Client: Which surface of the target does this minibinder cover? The target is the PTS mannose transporter subunit IIA from Exiguobacterium, and the binder has 71 residues.

Target sequence: MEGTEELTLEQMAFMMILHSGNARSTIQEAIQTYKNGSYEAFEAQLATAREQLKEAHQTHFGQIQKEANGEKTDMSLLLLHAEDHLMSTQTMLDLTASLIEMMEQKIVNPNQEG

Starting binder: SPLMELAGMIKKAANDEGVNKEQLKDILFTVDYLIAKHEASGDTDEENIEGYEELLELKELVEEKIEEFNN

Folding the sequences together gives this model.
């Protein structure tokens, strides 16, 4: 059975930080890939970043379920930091995807005005 | 112990070949938080003291790795 190991609040917070950091690193690499001329490889790297953020969201959902089952959790700076990282990285991913898609459209259709 | 398990998770992340400076700073934040929490707790549980001692070693390792990126 998957998930027989129970993570502490601090372990969950660290896992969120780690997965979000991995995604952030992948996003930064993807931006360099686009700068080096490959939109297709950029898109593949963004897909990787999305999977890494999915790992962070799944960890966060585990925390939500603990609270729903009546466990009291202390608000901590570590958990706040972890949630801040998750949310900021998700925003970074979404903005990067939108901005670079727009830039790619202008390169491909330089005389197009929308 | 949960603290020893967490220290192990952190050590694995810090030694990952692909680790970058920003990831190391996040790791250092986590280590610093856990050290401060333990020192404030007055916890004398032997397993938690072992985890705390591991975190002290990890702090030095992570700080050294961050300095390596500065050179």
């Amino acid at each position: 059975m998957e998930g027989t190991e129970e993570l502490t609040l601090e372990q969950m917070a660290f896992m969120m930080i780690l997965h979000s950091g991995n995604a952030r690193s992948t996003i930064q690499e993807a931006i360099q890939t686009y700068k080096n001329g490959s939109y297709e490889a950029f898109e593949a790297q963004l897909a990787t970043a999305r999977e890494q953020l999915k790992e962070a969201h799944q960890t966060h959902f585990g925390q939500i379920q603990k609270e729903a089952n009546g466990e009291k959790t202390d608000m901590s700076l570590l958990l706040l930091h972890a949630e801040d990282h998750l949310m900021s990285t998700q925003t970074m991913l979404d903005l990067t995807a939108s901005l670079i898609e727009m830039m790619e459209q202008k390169i491909v259709n330089p005389n197009q005005e929308g | 112990s949960p603290l020893m398990e967490l220290a192990g998770m952190i050590k694995k992340a810090a030694n990952d070949e692909g680790v970058n400076k920003e990831q190391l700073k996040d790791i250092l934040f986590t280590v610093d938080y856990l050290i401060a929490k333990h020192e404030a707790s007055g916890d004398t549980d032997e397993e938690n003291i072992e985890g705390y001692e591991e975190l002290l070693e990890l702090k030095e390792l992570v700080e050294e790795k961050i300095e390596e990126f500065n050179n």

Consultant: It covers a mostly helical face. The binder's first two helices lie across the target's hydrophobic Phe14, Leu18 and Leu78, with its polar Glu10, Gln11, Asn22 and His85 around them. All structures and outcomes here are computed rather than measured, with each effect drawn from comparing scores of predicted interfaces.

Client: The first round is p.Ala13Val, in the binder's first helix, where alanine rests against target Phe14 and Leu18. What happens?

Consultant: The prediction is essentially level. Valine meets the same residues, so the extra bulk seems tolerated without adding anything. The starting design remains the current lead.

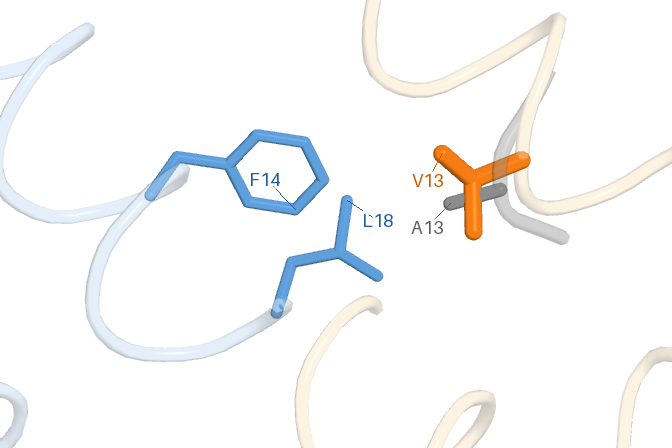
Binder edit p.Ala13Val beside target Phe14 and Leu18, with the old side chain gray, the new one orange and target residues blue. Dashes in these pictures mark polar contacts in a single prediction; the discussion ignores those that don't recur across predictions.

Client: What about p.Leu6Ala? That first-helix leucine lies against target Glu10, Gln11 and Phe14.

Consultant: Predicted affinity falls sharply, and the binder can no longer be placed reliably on the target. Alanine is probably too short to fill the space that leucine occupies.

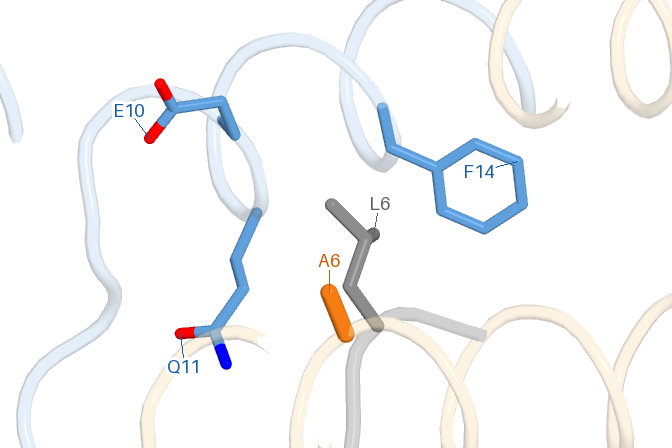
Binder edit p.Leu6Ala with target Glu10, Gln11 and Phe14.

Client: In the second helix, p.Tyr33Leu comes with p.Leu34Arg. The tyrosine touches target Leu78, and the original leucine touches target Glu10.

Consultant: The pair comes out behind in the prediction. Binder Leu33 contacts target Leu77 and Leu78, and binder Arg34 forms a salt bridge with target Glu10. These plausible contacts don't explain the decline, and neither edit can be singled out.

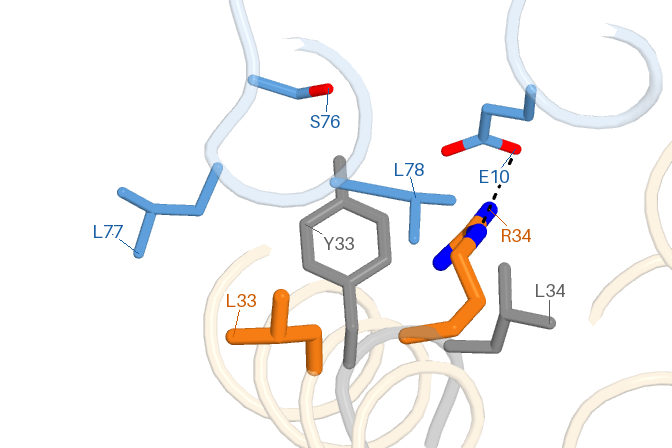
Binder edits p.Tyr33Leu and p.Leu34Arg with target Glu10, Ser76, Leu77 and Leu78.

Client: How does p.Glu22Tyr fare? This second-helix glutamate has no consistent partner on the target.

Consultant: It is inferior by the score. Tyrosine only grazes target Gln28, while binder Leu34 loses its contact with target Glu10. The ring may find too little surface to make up for removing the charge.

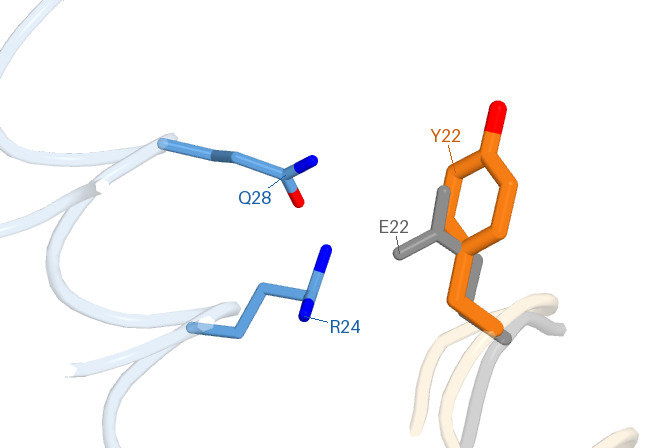
Binder edit p.Glu22Tyr with target Arg24 and Gln28.

Client: And p.Thr30Val? The threonine sits midway along the second helix, against target Phe14 and Leu78.

Consultant: It comes out ahead in the prediction and becomes the current lead. Valine keeps both partners, although binder Ala13 slips off target Phe14. It has much the same shape as threonine, with a methyl replacing the hydroxyl, which likely suits these hydrophobic neighbors.

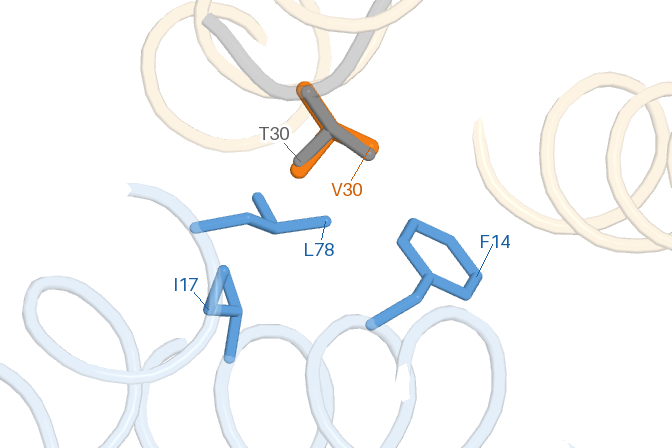
Binder edit p.Thr30Val with target Phe14, Ile17 and Leu78.

Client: With binder Val30 carried forward, the next edit is p.Asn20Ser. This loop asparagine hydrogen-bonds to target Ser25.

Consultant: The score hardly moves, so the edit is not kept. Serine makes the same bond, and binder Ala13 regains target Phe14. Either small polar side chain appears adequate here.

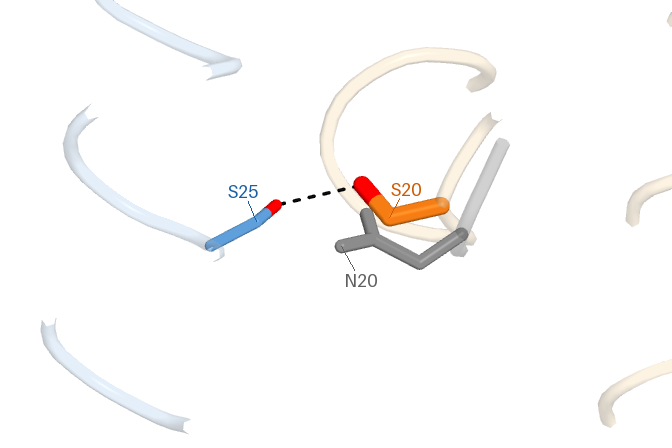
Binder edit p.Asn20Ser with target Ser25.

Client: What does p.Gln23Tyr do? The glutamine, in the second helix, hydrogen-bonds to target Asn22.

Consultant: It is expected to hurt a great deal. Tyrosine leans on target Leu18 and the hydrogen bond disappears. That suggests packing by a rigid ring is a poor substitute for a flexible amide paired with another amide.

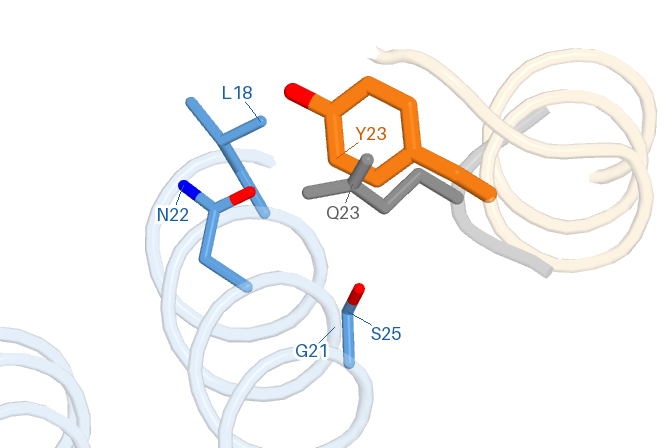
Binder edit p.Gln23Tyr with target Leu18, Gly21, Asn22 and Ser25.

Client: This round combines p.Asp26Met and p.Lys37His in the second helix. The aspartate touches target Ile17 and His85, hydrogen-bonding to the latter, and the lysine forms a salt bridge with target Glu10.

Consultant: Predicted affinity drops steeply. Methionine spreads over target Ile17, Ser20, Gly21, Arg24 and His85, while histidine bonds to the backbone of target Asp74 and touches target Met75. The original hydrogen bond and salt bridge are gone, and among other shifts, binder Leu6 leaves target Phe14 and binder Phe29 leaves target Leu78. Broader contact apparently cannot replace those interactions, though each edit's share is unknown.

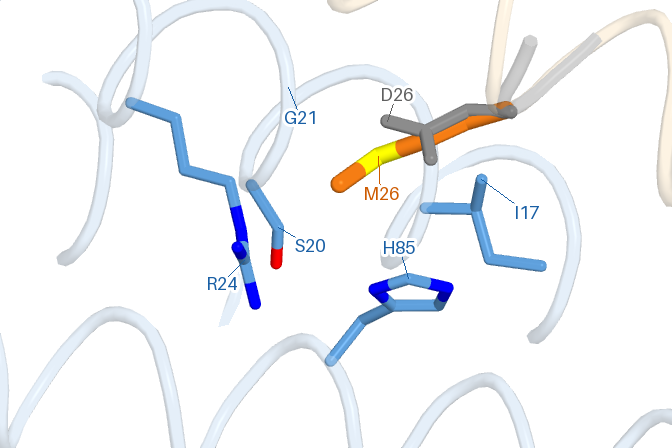
Binder edit p.Asp26Met with target Ile17, Ser20, Gly21, Arg24 and His85.

Client: What about p.Ala13Ile with p.Leu34Glu? In the current lead, the alanine touches target Leu18 and the leucine just brushes target Glu10.

Consultant: Together they are inferior by the score. Isoleucine reaches target Phe14 and Leu18, but binder Glu34 puts a negative charge near target Glu10, which also loses contact with binder Leu6. Repulsion is a plausible cause, though the bulkier isoleucine may contribute.

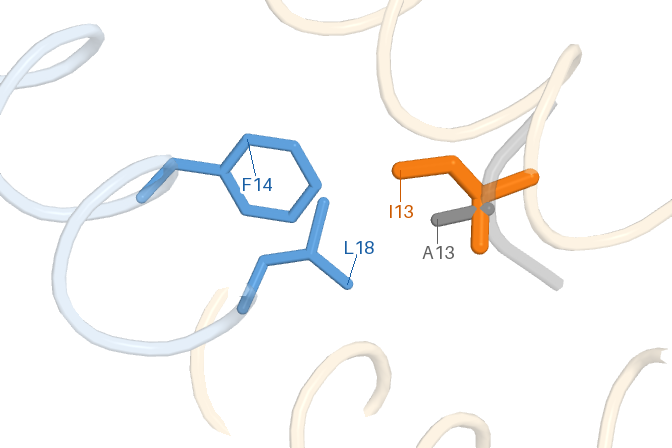
Binder edit p.Ala13Ile with target Phe14 and Leu18.

Client: Then p.Leu6Val returns to the leucine lying against target Glu10, Gln11 and Phe14.

Consultant: This variant falls behind in the prediction. Valine retains only target Gln11. The setback is smaller than with alanine, which fits the idea that this position needs leucine's reach.

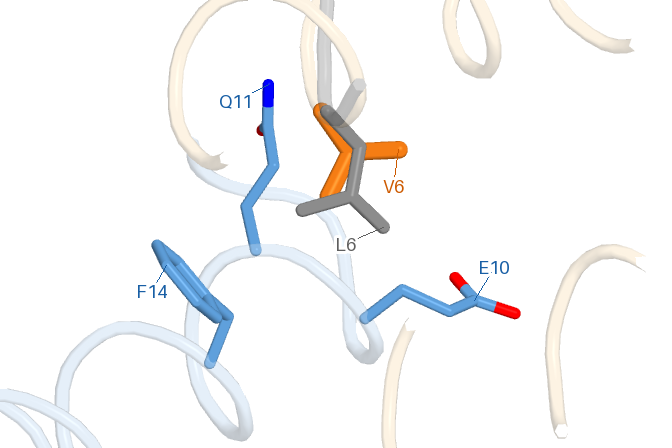
Binder edit p.Leu6Val with target Glu10, Gln11 and Phe14.

Client: Next come p.Tyr33Glu and p.Val62Ile. The tyrosine rests on target Leu78, while the valine, in the third helix, makes no lasting target contact.

Consultant: Predicted affinity rises, and both edits enter the current lead. Glutamate only skims target Met75, and isoleucine stays off the interface. Elsewhere, binder Ile27 picks up target Phe14 and binder Lys37 picks up target Met75. The second helix may settle more favorably, but neither edit can take the credit alone.

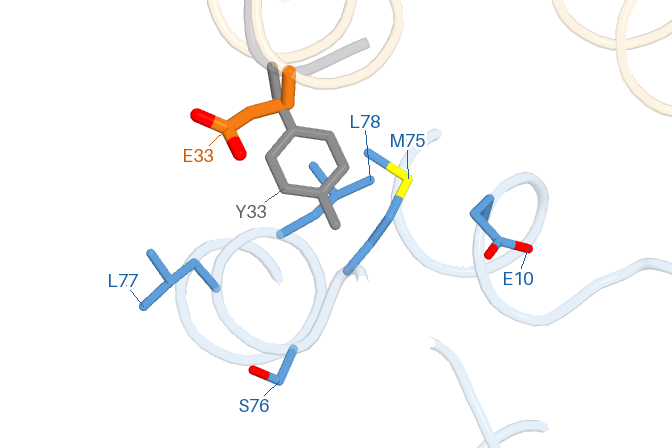
Binder edit p.Tyr33Glu with target Glu10, Met75, Ser76, Leu77 and Leu78.

Client: On that background, how do p.Ala13Val and p.Lys37Leu fare? The alanine touches target Leu18. The lysine forms salt bridges with target Glu10 and Asp74 and lies along target Met75.

Consultant: They come out far behind in the prediction, with no dependable placement of the binder. Since p.Ala13Val alone is neutral in the starting design, suspicion falls on losing the lysine, as leucine offers no charge to pair with those acidic residues.

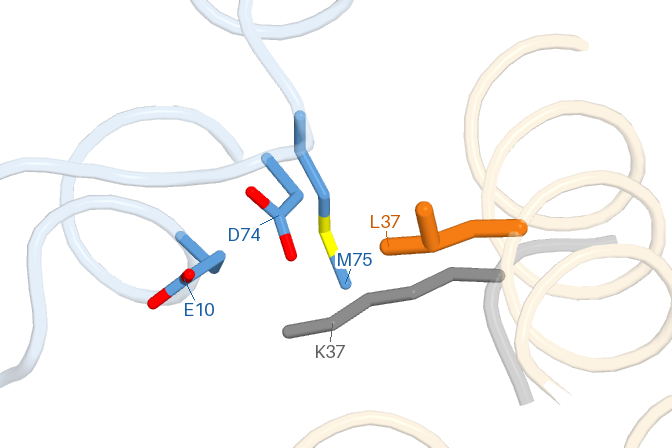
Binder edit p.Lys37Leu with target Glu10, Asp74 and Met75.

Client: What happens with p.Ile27Phe? This second-helix isoleucine contacts target Phe14.

Consultant: The variant is superior by the score and takes over as the current lead. Phenylalanine spans target Phe14 and Leu18, and binder Gln23 gains contact with target Gly21. The larger aromatic side chain probably covers this hydrophobic patch more fully.

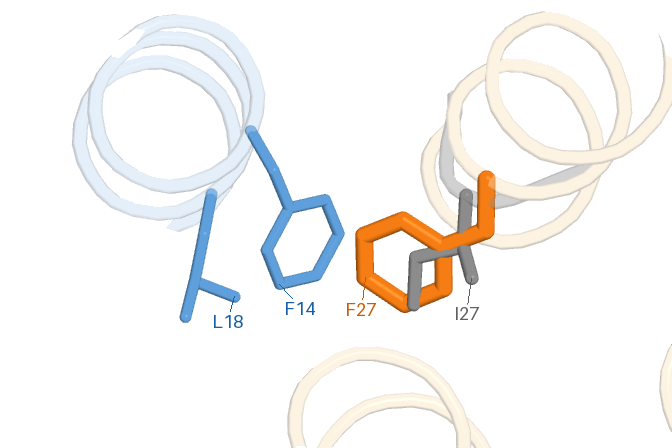
Binder edit p.Ile27Phe with target Phe14 and Leu18.

Client: Now p.Leu6Ala is paired with p.Ile10Lys in the first helix. Both original residues touch target Phe14, and the leucine also meets target Glu10 and Gln11.

Consultant: The pair is expected to hurt badly, and no trustworthy arrangement of the complex emerges. A charge beside target Phe14 could be unfavorable, but p.Leu6Ala alone has a similar effect in the starting design, so the lysine's role is unresolved.

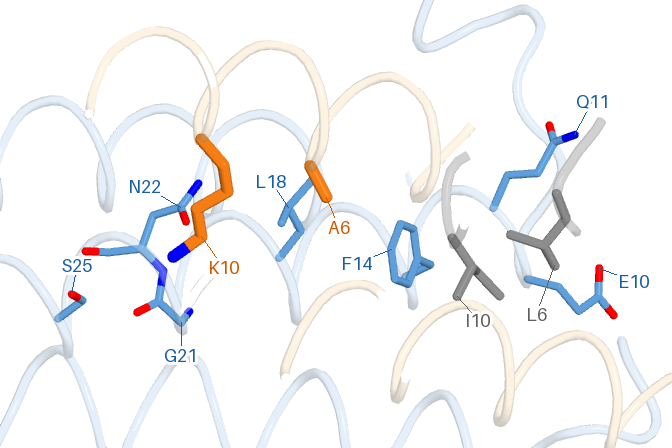
Binder edits p.Leu6Ala and p.Ile10Lys, laid onto the earlier design's pose, with target Glu10, Gln11, Phe14, Leu18, Gly21, Asn22 and Ser25.

Client: And p.Gln23Phe? The glutamine now sits against target Gly21 while hydrogen-bonding to target Asn22.

Consultant: There is a large fall in predicted affinity. Phenylalanine touches both residues but cannot make the hydrogen bond, and binder Asp26 loses its packing against target His85. With tyrosine faring similarly, this position seems to prefer a slender polar side chain to a ring.

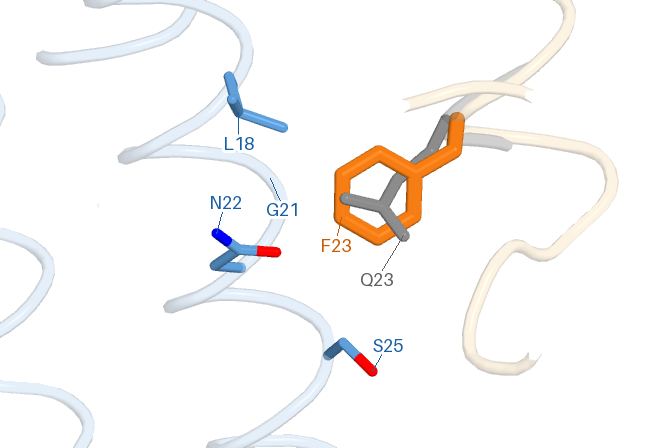
Binder edit p.Gln23Phe with target Leu18, Gly21, Asn22 and Ser25.

Client: What about p.Phe27Lys, replacing the ring that spans target Phe14 and Leu18?

Consultant: By the score, it is far inferior. Lysine makes only glancing contact with either residue. Binder Pro2 also loses its backbone hydrogen bond to target Gln11, and binder Gln23 leaves target Gly21. A thin, charged side chain is probably a poor cover for this nonpolar surface.

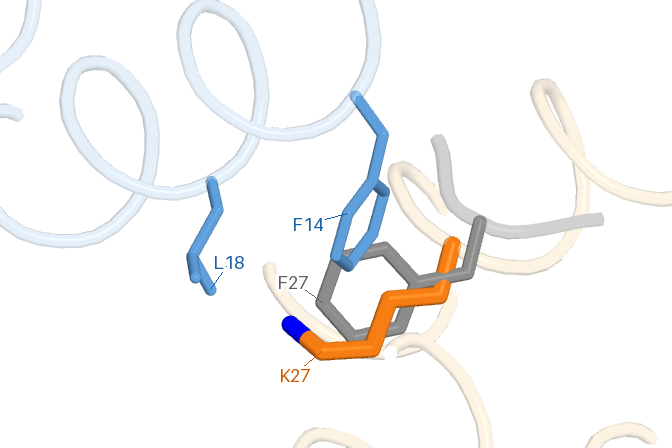
Binder edit p.Phe27Lys with target Phe14 and Leu18.

Client: How about p.Glu5His with p.Val30Leu? The first-helix glutamate now only grazes target Gln11, and the valine nestles against target Phe14 and Leu78.

Consultant: The prediction puts this pair far behind. Histidine hydrogen-bonds to target Gln11 and leucine keeps valine's partners, but binder Asp26 no longer packs against target His85. Leucine may be too large and nudge the helix, although an effect of the histidine cannot be excluded.

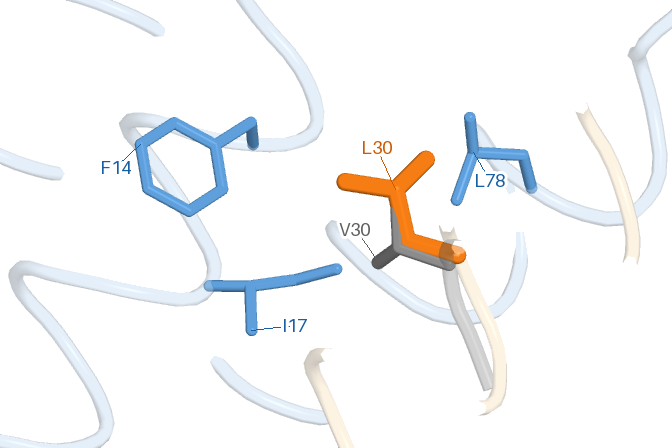
Binder edit p.Val30Leu with target Phe14, Ile17 and Leu78.

Client: Which design is best overall?

Consultant: The one carrying p.Ile27Phe, p.Thr30Val, p.Tyr33Glu and p.Val62Ile. It comes out far ahead of the start in the prediction, and its interface is modelled with confidence.

Final binder: SPLMELAGMIKKAANDEGVNKEQLKDFLFVVDELIAKHEASGDTDEENIEGYEELLELKELIEEKIEEFNN

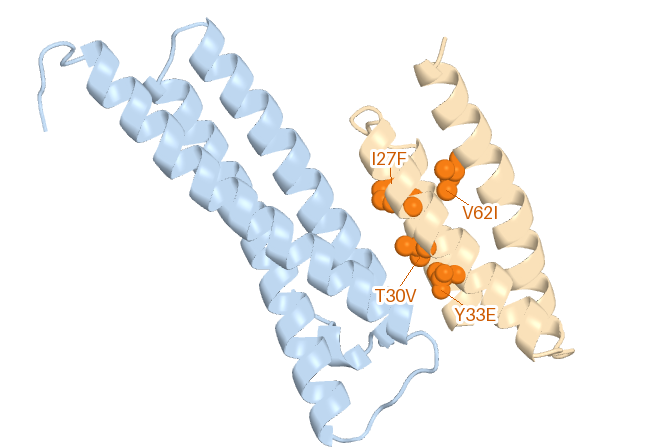
The whole final complex, with the target pale blue, the binder pale orange and side chains that differ from the start as orange spheres.

Client: So what does this target want from a binder?

Consultant: The predictions favor hydrophobic cover around target Phe14, supplied by binder Leu6, Met9, Ile10, Ala13, Phe27 and Val30, with binder Phe29 against target Leu78 and His81. Fit appears to matter at each binder position: leucine's length at 6, an aromatic ring at 27 and a compact nonpolar side chain at 30.

Around that center, they favor matched polar partners. Binder Gln23 bonds to target Asn22, binder Asp26 bonds to target His85, and binder Lys37 pairs with an acidic target residue, Asp74 in the final design. The evidence for positions 26 and 37 comes only from paired edits. Binder Glu22 also ends up in a salt bridge with target Arg24, while binder Glu33 and Ile62 are supported only as a pair.

On the binder, the predictions argue against shortening Leu6, placing rings at 22 or 23, or putting lysine at 27. More tentatively, they discourage enlarging Val30, adding a charge at 34, and removing the charges at 26 and 37.